# Interface changes in a minibinder against THEM4

The binder covered a surface of strands and adjoining loops on the acyl-coenzyme A thioesterase THEM4 from Clostridia, where nonpolar side chains lay among charged ones. All structures and binding effects described here were computed, not measured.

Target sequence: MEPAGTSLCFGCSRDNPVGLHLKFSVREDGCVYTRFTPDLFHQGYNGILHGGLVATVLDELMANHLIKLGYWAVTARLEVRFRKPIPIGQELLCVSRLLKKRPPYFKLEAWVELPTGERAAEAQAEMMLLKLNGQTAPGGKDTPLKA

Starting 80-residue minibinder: MSELVRRLVARHLANPDDLDRIFDKYEKDGEGITDDLMALARRFAREEGIEASEADLEEAIEFVSAGYMSQRLRRKYLGQ

Predicted starting complex, target first:
């Protein structure tokens, strides 16, 4: 999460040289998506995308879905179901959908689509509001959390 | 920012006992936080004589929870 300043976020920051550099877009139905082509540095078992990185991509996607809505949130719960192994080298479409918006609480789902259209992994997250994007609480001095 | 937001936030960040109770309960139970915050905002609006729509209450709990969460995280988990 990046409330202010230069970010080295593994998922999306262009300033992190070992990051995934994910970019996120909104489509007409309100879902948010990213495209990701895993390479050999992202594998777990030989030739297969690491399950932890699947979770990382989907978590980052859902967090950025909320950022586009003006909310900086932290993940309180993440559940991932792995349906099929994901070979490296194929472009994946990852999609997020907002299920419940009841600030400070949010629930989202997300999934990975293979080029065939099959969903190889699915996730749900419960997220808690940390900060409103572009707004400062009365008192004026929210300091970003630092790792 | 409405009068409700300004006054609710100012009161409850200066004296966070009610917010502490709501967030502590959520940390234990994992549910009900939005309803509890809406109830707090409704009670505050009535006690202060502020007319508030549902949208006004929703805005107020967004602002107060965002402001409060920064304080809470610093105080409870970052030693500040």

Each candidate was made from the incumbent, the best design so far, and compared with it. Target residues are labelled as such; all others belong to the binder.

## Helix 4 and the neighbouring helix 3

The first candidate, with D35E, F63D and M69A, was probably a weaker binder than the starting design. D35 had formed a salt bridge with target R102, F63 had lain against target L132 and Q135, and M69 against target L130. The candidate could not be placed reliably. Lost nonpolar surface was a plausible cause, although no change was isolated.

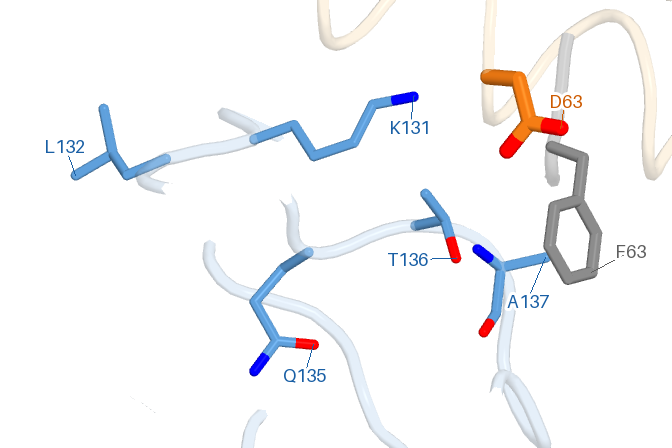
F63D near target L132 and Q135, with the old side chain gray, the new one orange and target residues blue. Dashes in these pictures mark polar contacts in a single prediction; the text counts only contacts that most of the models share.

S70Q with R74V was a probable improvement, and both were carried forward. S70 had only grazed target T143, whereas the longer glutamine hydrogen-bonded to the backbone of target L130. Valine gave up the hydrogen bond from R74 to target T143. The binder also shifted: Y26 left target M128, D29 approached the like-charged target E126, and E31 reached target K100 and Y105. The new contacts apparently outweighed the costs.

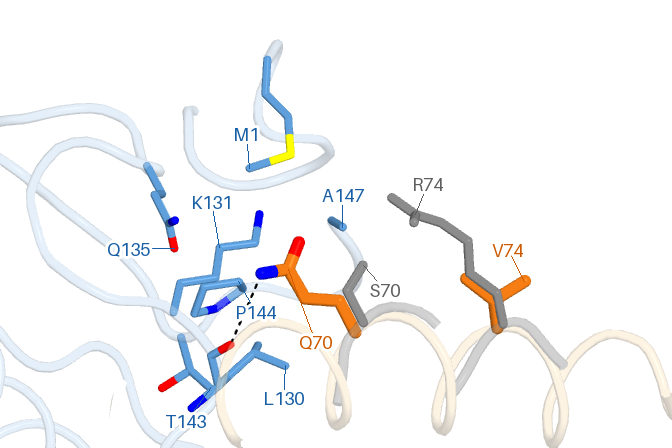
S70Q and R74V with target L130, K131 and T143.

The E31R candidate was predicted to be a far worse binder than the incumbent. In helix 3, E31 had made a salt bridge with target K100 and rested on target Y105. No dependable pose emerged with arginine, which presumably turned attraction to the lysine into repulsion.

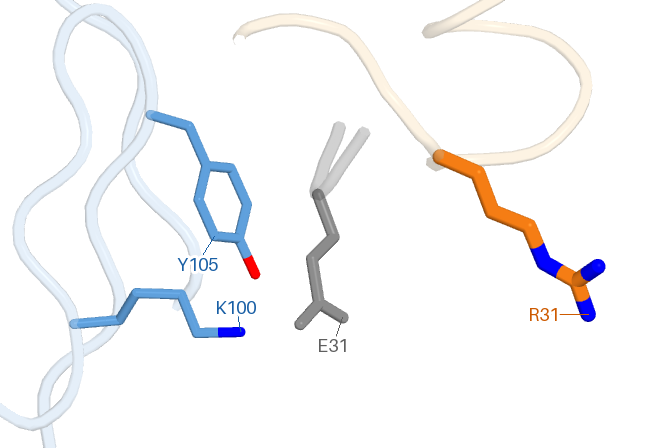
E31R, laid onto the earlier design's pose, beside target K100 and Y105.

Given L37A and S65A, modelled binding dropped sharply. L37 in helix 3 and S65 in helix 4 had both pressed against target P104, and the candidate's placement was uncertain. The smaller alanines may have left the proline ring poorly covered, though their separate effects were unknown.

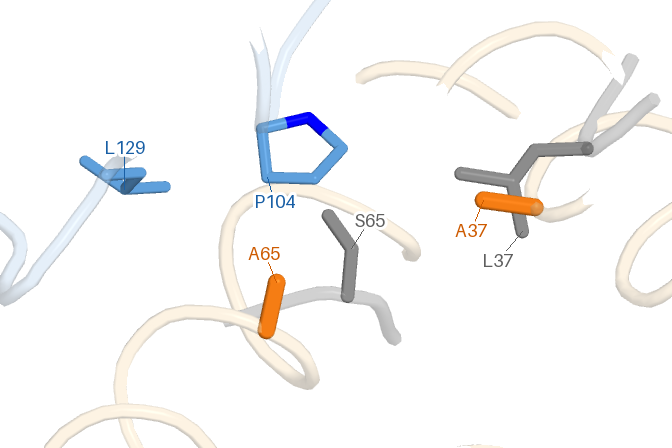
L37A and S65A with target P104 and L129.

In silico, affinity improved with F23Y, K28E and L73M, and all were kept. In helix 2, Y23 brushed target P104 and M128, where F23 had brushed only the latter. Loop position 28 had no stable partner before or after. M73 touched target L130 more lightly than leucine had, while Q70 settled against it. These small differences did not clearly explain the gain.

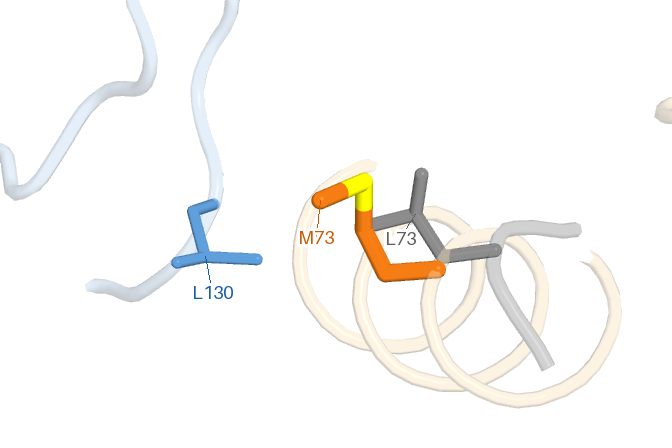
L73M beside target L130.

Against the incumbent, the candidate with E62D and F63L was probably much the weaker binder. E62 had hydrogen-bonded to target Y71 and lain against target Y71, P103 and L132. Aspartate, with the same charge but a shorter reach, lost the bond and made only glancing contacts. L63 still met target L132, which suggested, without proving, that position 62 caused the loss.

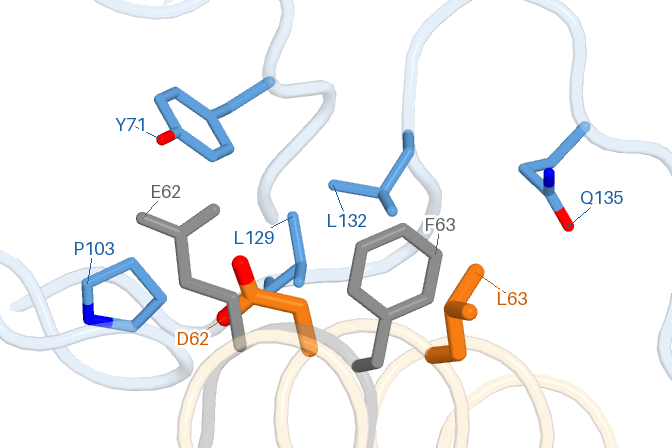
E62D and F63L with target Y71, P103 and L132.

F63W with M69Q was a probable impairment, and a large one. Tryptophan kept the contact with target L132 and added target Q135 and P138. Q69 still lay on target L130, and M73 gained target V74. The contacts alone did not explain the loss, though a polar amide may suit a leucine surface less well than methionine does.

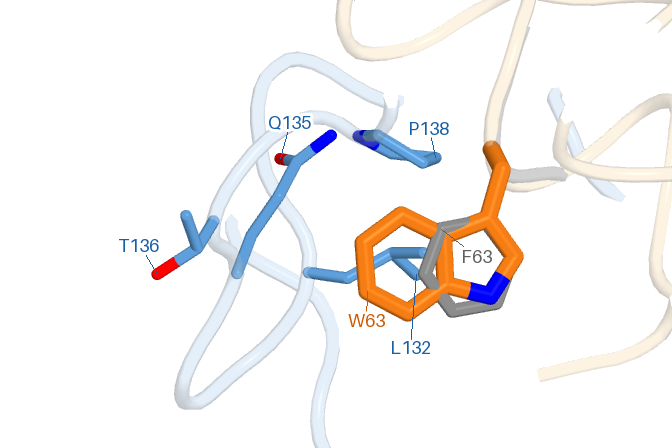
F63W with target L132, Q135 and P138, the old binder laid onto the new pose.

## Helix 3 and the region around target K100 to Y105

With G30L and V74R, the candidate was computed to be a better binder than the incumbent and replaced it. G30 had scarcely reached target Y105 and E126, whereas leucine laid a nonpolar side chain on target Y105 and M128. E31 added a salt bridge with target R102, and D29 moved away from target E126. In helix 4, A66 replaced E62 against target L132, and Q70 loosened from target L130. The restored R74 had no lasting contact, making leucine the likelier contributor.

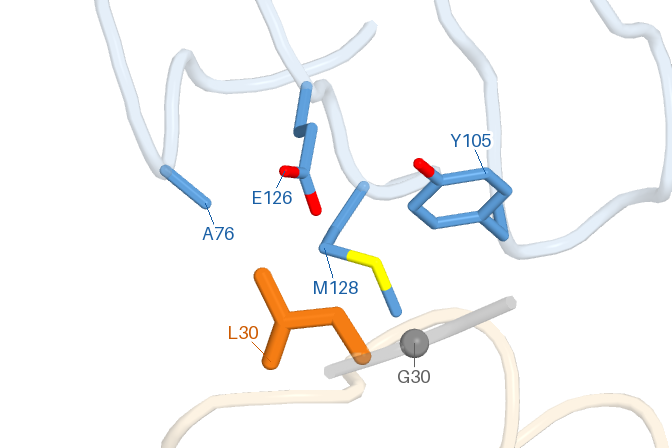
G30L with target Y105, E126 and M128.

Predicted binding fell with T34L. Threonine had hydrogen-bonded to the backbone of target R102. Leucine still touched that arginine but had no hydroxyl to offer, and E31 also lost its salt bridge there. A small polar side chain thus seemed to support the neighbouring charge pair.

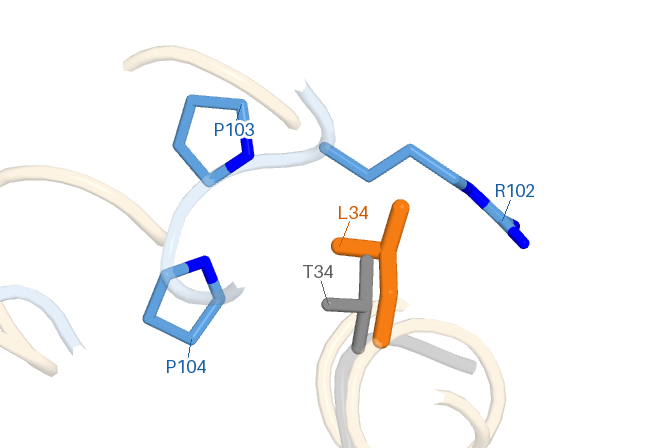
T34L with target R102, P103 and P104, the old binder laid onto the new pose.

Computed affinity declined with E31F and L78M. Phenylalanine stayed against target Y105 but forfeited the salt bridges with target K100 and R102, and D29 again neared target E126. Position 78 in helix 4 had no steady partner in either form, which pointed to the lost charge.

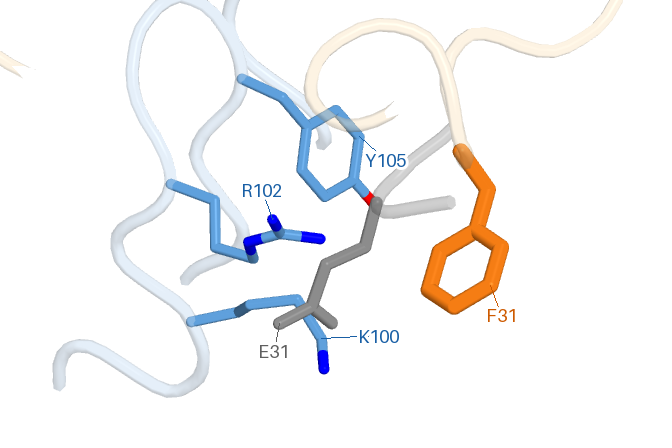
E31F with target K100, R102 and Y105.

The candidate with E31F alone was probably a weaker binder than the incumbent. Here the ring merely skimmed target K100, and the glutamate's salt bridges were gone. The change at position 31 was therefore enough to cause a loss without L78M.

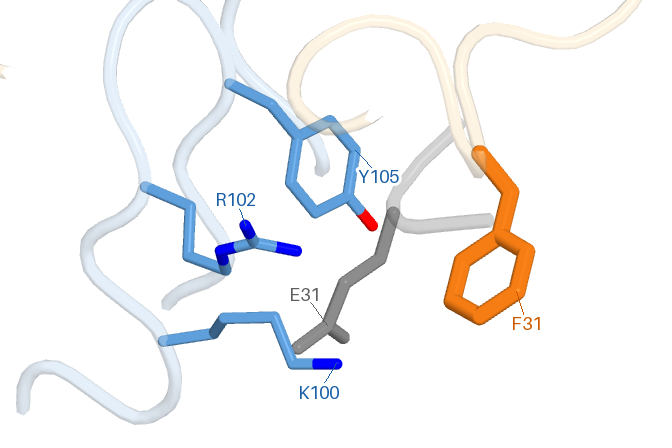
E31F as a single change, beside target K100, R102 and Y105.

E31A, I33V and L78G together were a probable impairment. A31 retained target Y105, V33 retained target M128, and position 78 remained unengaged. The missing salt bridges were again the simplest explanation, although glycine could also have loosened helix 4.

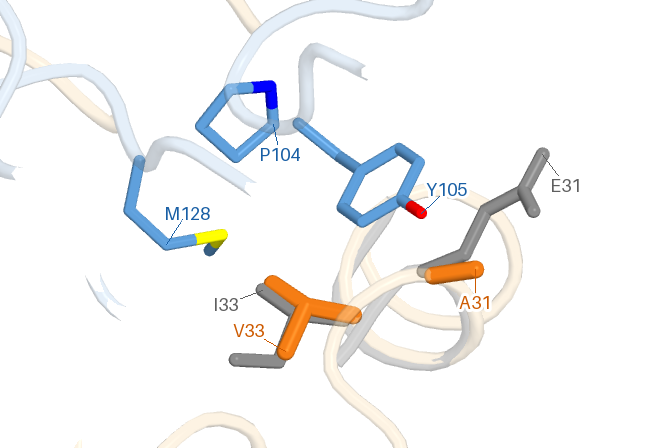
E31A and I33V with target Y105 and M128, the old binder laid onto the new pose.

## Around target P103 and L130

The candidate with T34Y, E59R and Q70T was predicted to bind about as well as the incumbent, which stayed in place. Tyrosine lost the backbone hydrogen bond to target R102 but covered both that residue and target P103, while I33 moved from target M128 to target P104. Position 59 found no stable partner, and T70, like Q70, only brushed target L130. Broader packing may have offset the lost bond.

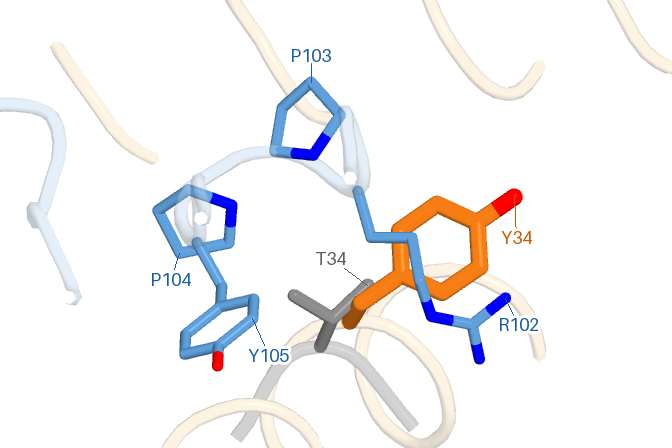
T34Y with target R102, P103 and P104.

Given T34S and E62Y, expected binding dropped. Serine kept the backbone bond to target R102 and added one to target P103. Y62 preserved the hydrogen bond to target Y71 and also reached target L132. The binder shifted, bringing I33 onto target P104 and I61 onto target P103. These added contacts left the decline unexplained.

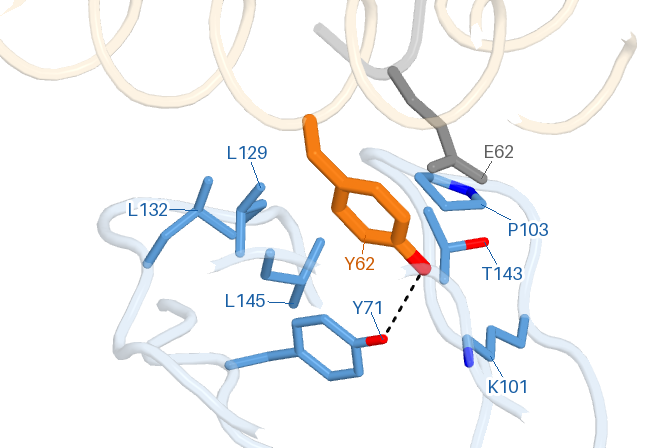
E62Y with target Y71, P103 and L132.

In silico, the M73W candidate's affinity was on par with the incumbent's, and methionine was retained. M73 had lightly touched target L130, whereas tryptophan lay against both target L130 and target V74. Extra nonpolar bulk at this part of helix 4 brought no evident benefit.

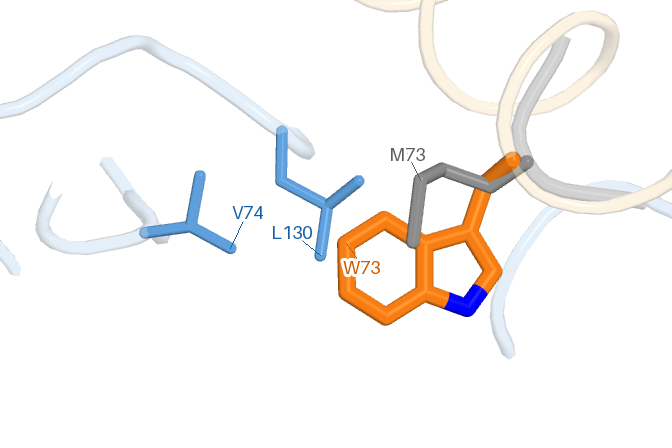
M73W with target V74 and L130, the old binder laid onto the new pose.

Relative to the incumbent, the candidate with T34I and Y77V was probably a far weaker binder. Isoleucine, branched like threonine but lacking its hydroxyl, met target R102 and Y105 without the backbone bond. Both E31 and D35 lost their salt bridges with target R102, which may explain the size of the drop. Position 77 made no steady contact, but an indirect effect remained possible.

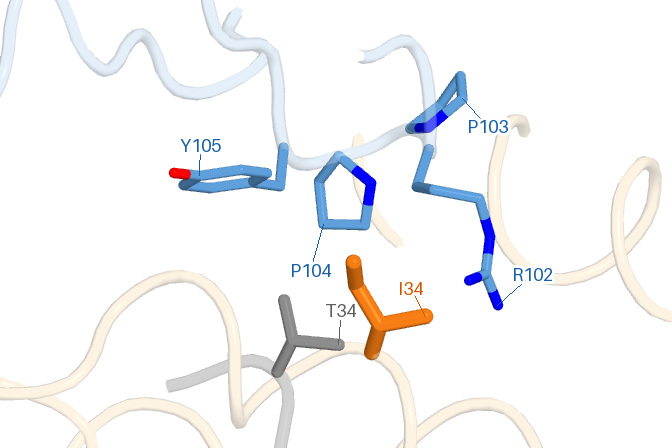
T34I with target R102 and Y105.

## Helix 1 and the contact face of helices 3 and 4

V5T was a probable improvement and was carried forward. Position 5 lay in helix 1, away from the target, and neither valine nor the more polar threonine made a lasting contact. The interface offered no explanation for the gain.

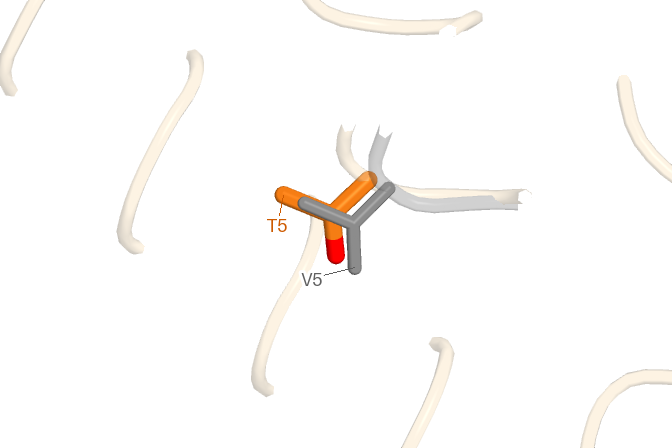
V5T, with no target residue close enough to be drawn.

The candidate with E31R, L37M and F63K was modelled as a worse binder than the incumbent. R31 kept target Y105 but lost the salt bridges with target K100 and R102. M37 held target P104 only loosely, I33 left target M128, and K63 still lay along target L132. Charge reversal fitted the earlier losses at position 31, though poorer packing may have contributed.

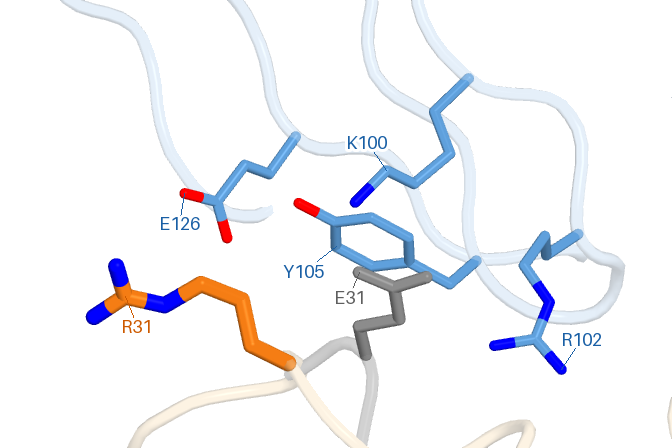
E31R with target K100, R102, Y105 and E126.

With T34F and F63E, predicted binding fell steeply. F34 touched target R102 without the backbone bond, and D35 lost its salt bridge there. E63, a charged residue in place of an aromatic ring, let go of target L132, and A66 left target L129. New contacts by Y26 and L30 apparently could not offset losses on both helices.

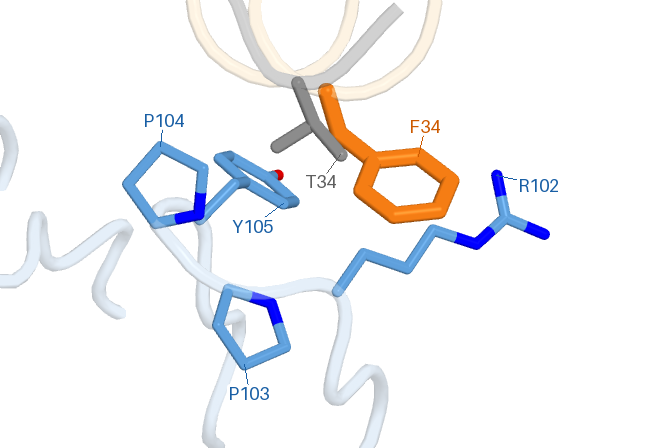
T34F with target R102, P103, P104 and Y105.

## The interface as a whole

The best design was the V5T candidate, which also carried F23Y, K28E, G30L, S70Q and L73M. It was predicted to bind far better than the starting design. In its confidently modelled interface, E28 formed a salt bridge with target R77, and Q70 lay against target K131.

Final sequence: MSELTRRLVARHLANPDDLDRIYDKYEEDLEGITDDLMALARRFAREEGIEASEADLEEAIEFVSAGYMQQRMRRKYLGQ

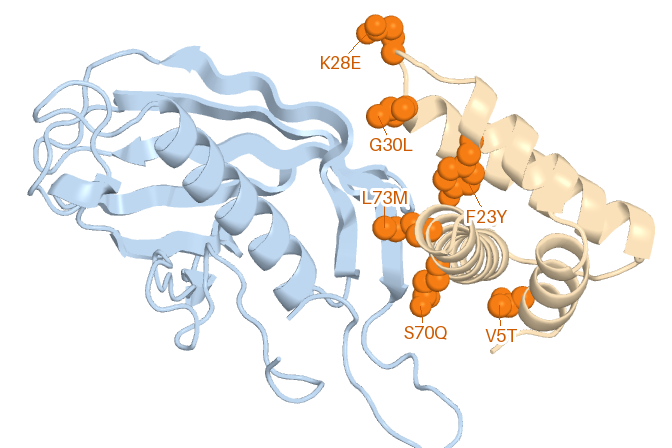
The final complex, with the target pale blue, the binder pale orange and side chains that differ from the start as orange spheres.

On helix 3, the predictions favored acidic residues facing the target's basic patch, with E31 toward target K100 and R102 and D35 toward target R102. Threonine was preferred at position 34, where it bonded to the backbone of target R102. Around these, the favored side chains were nonpolar: L30 on target Y105, I33 on target M128 and L37 on target P104.

On helix 4, the predictions favored a glutamate at position 62 reaching target Y71, phenylalanine at 63 on target L132, small residues at 65 and 66, glutamine at 70, and methionines at 69 and 73 on target L130. Most of these preferences rested on combined changes or on contacts alone. The predictions disfavored removing or reversing the charge at 31 and placing leucine or isoleucine at 34, although tyrosine there was tolerated in one combination. They also ran against every candidate that trimmed the side chains around target P104 or replaced E62, F63 or M69.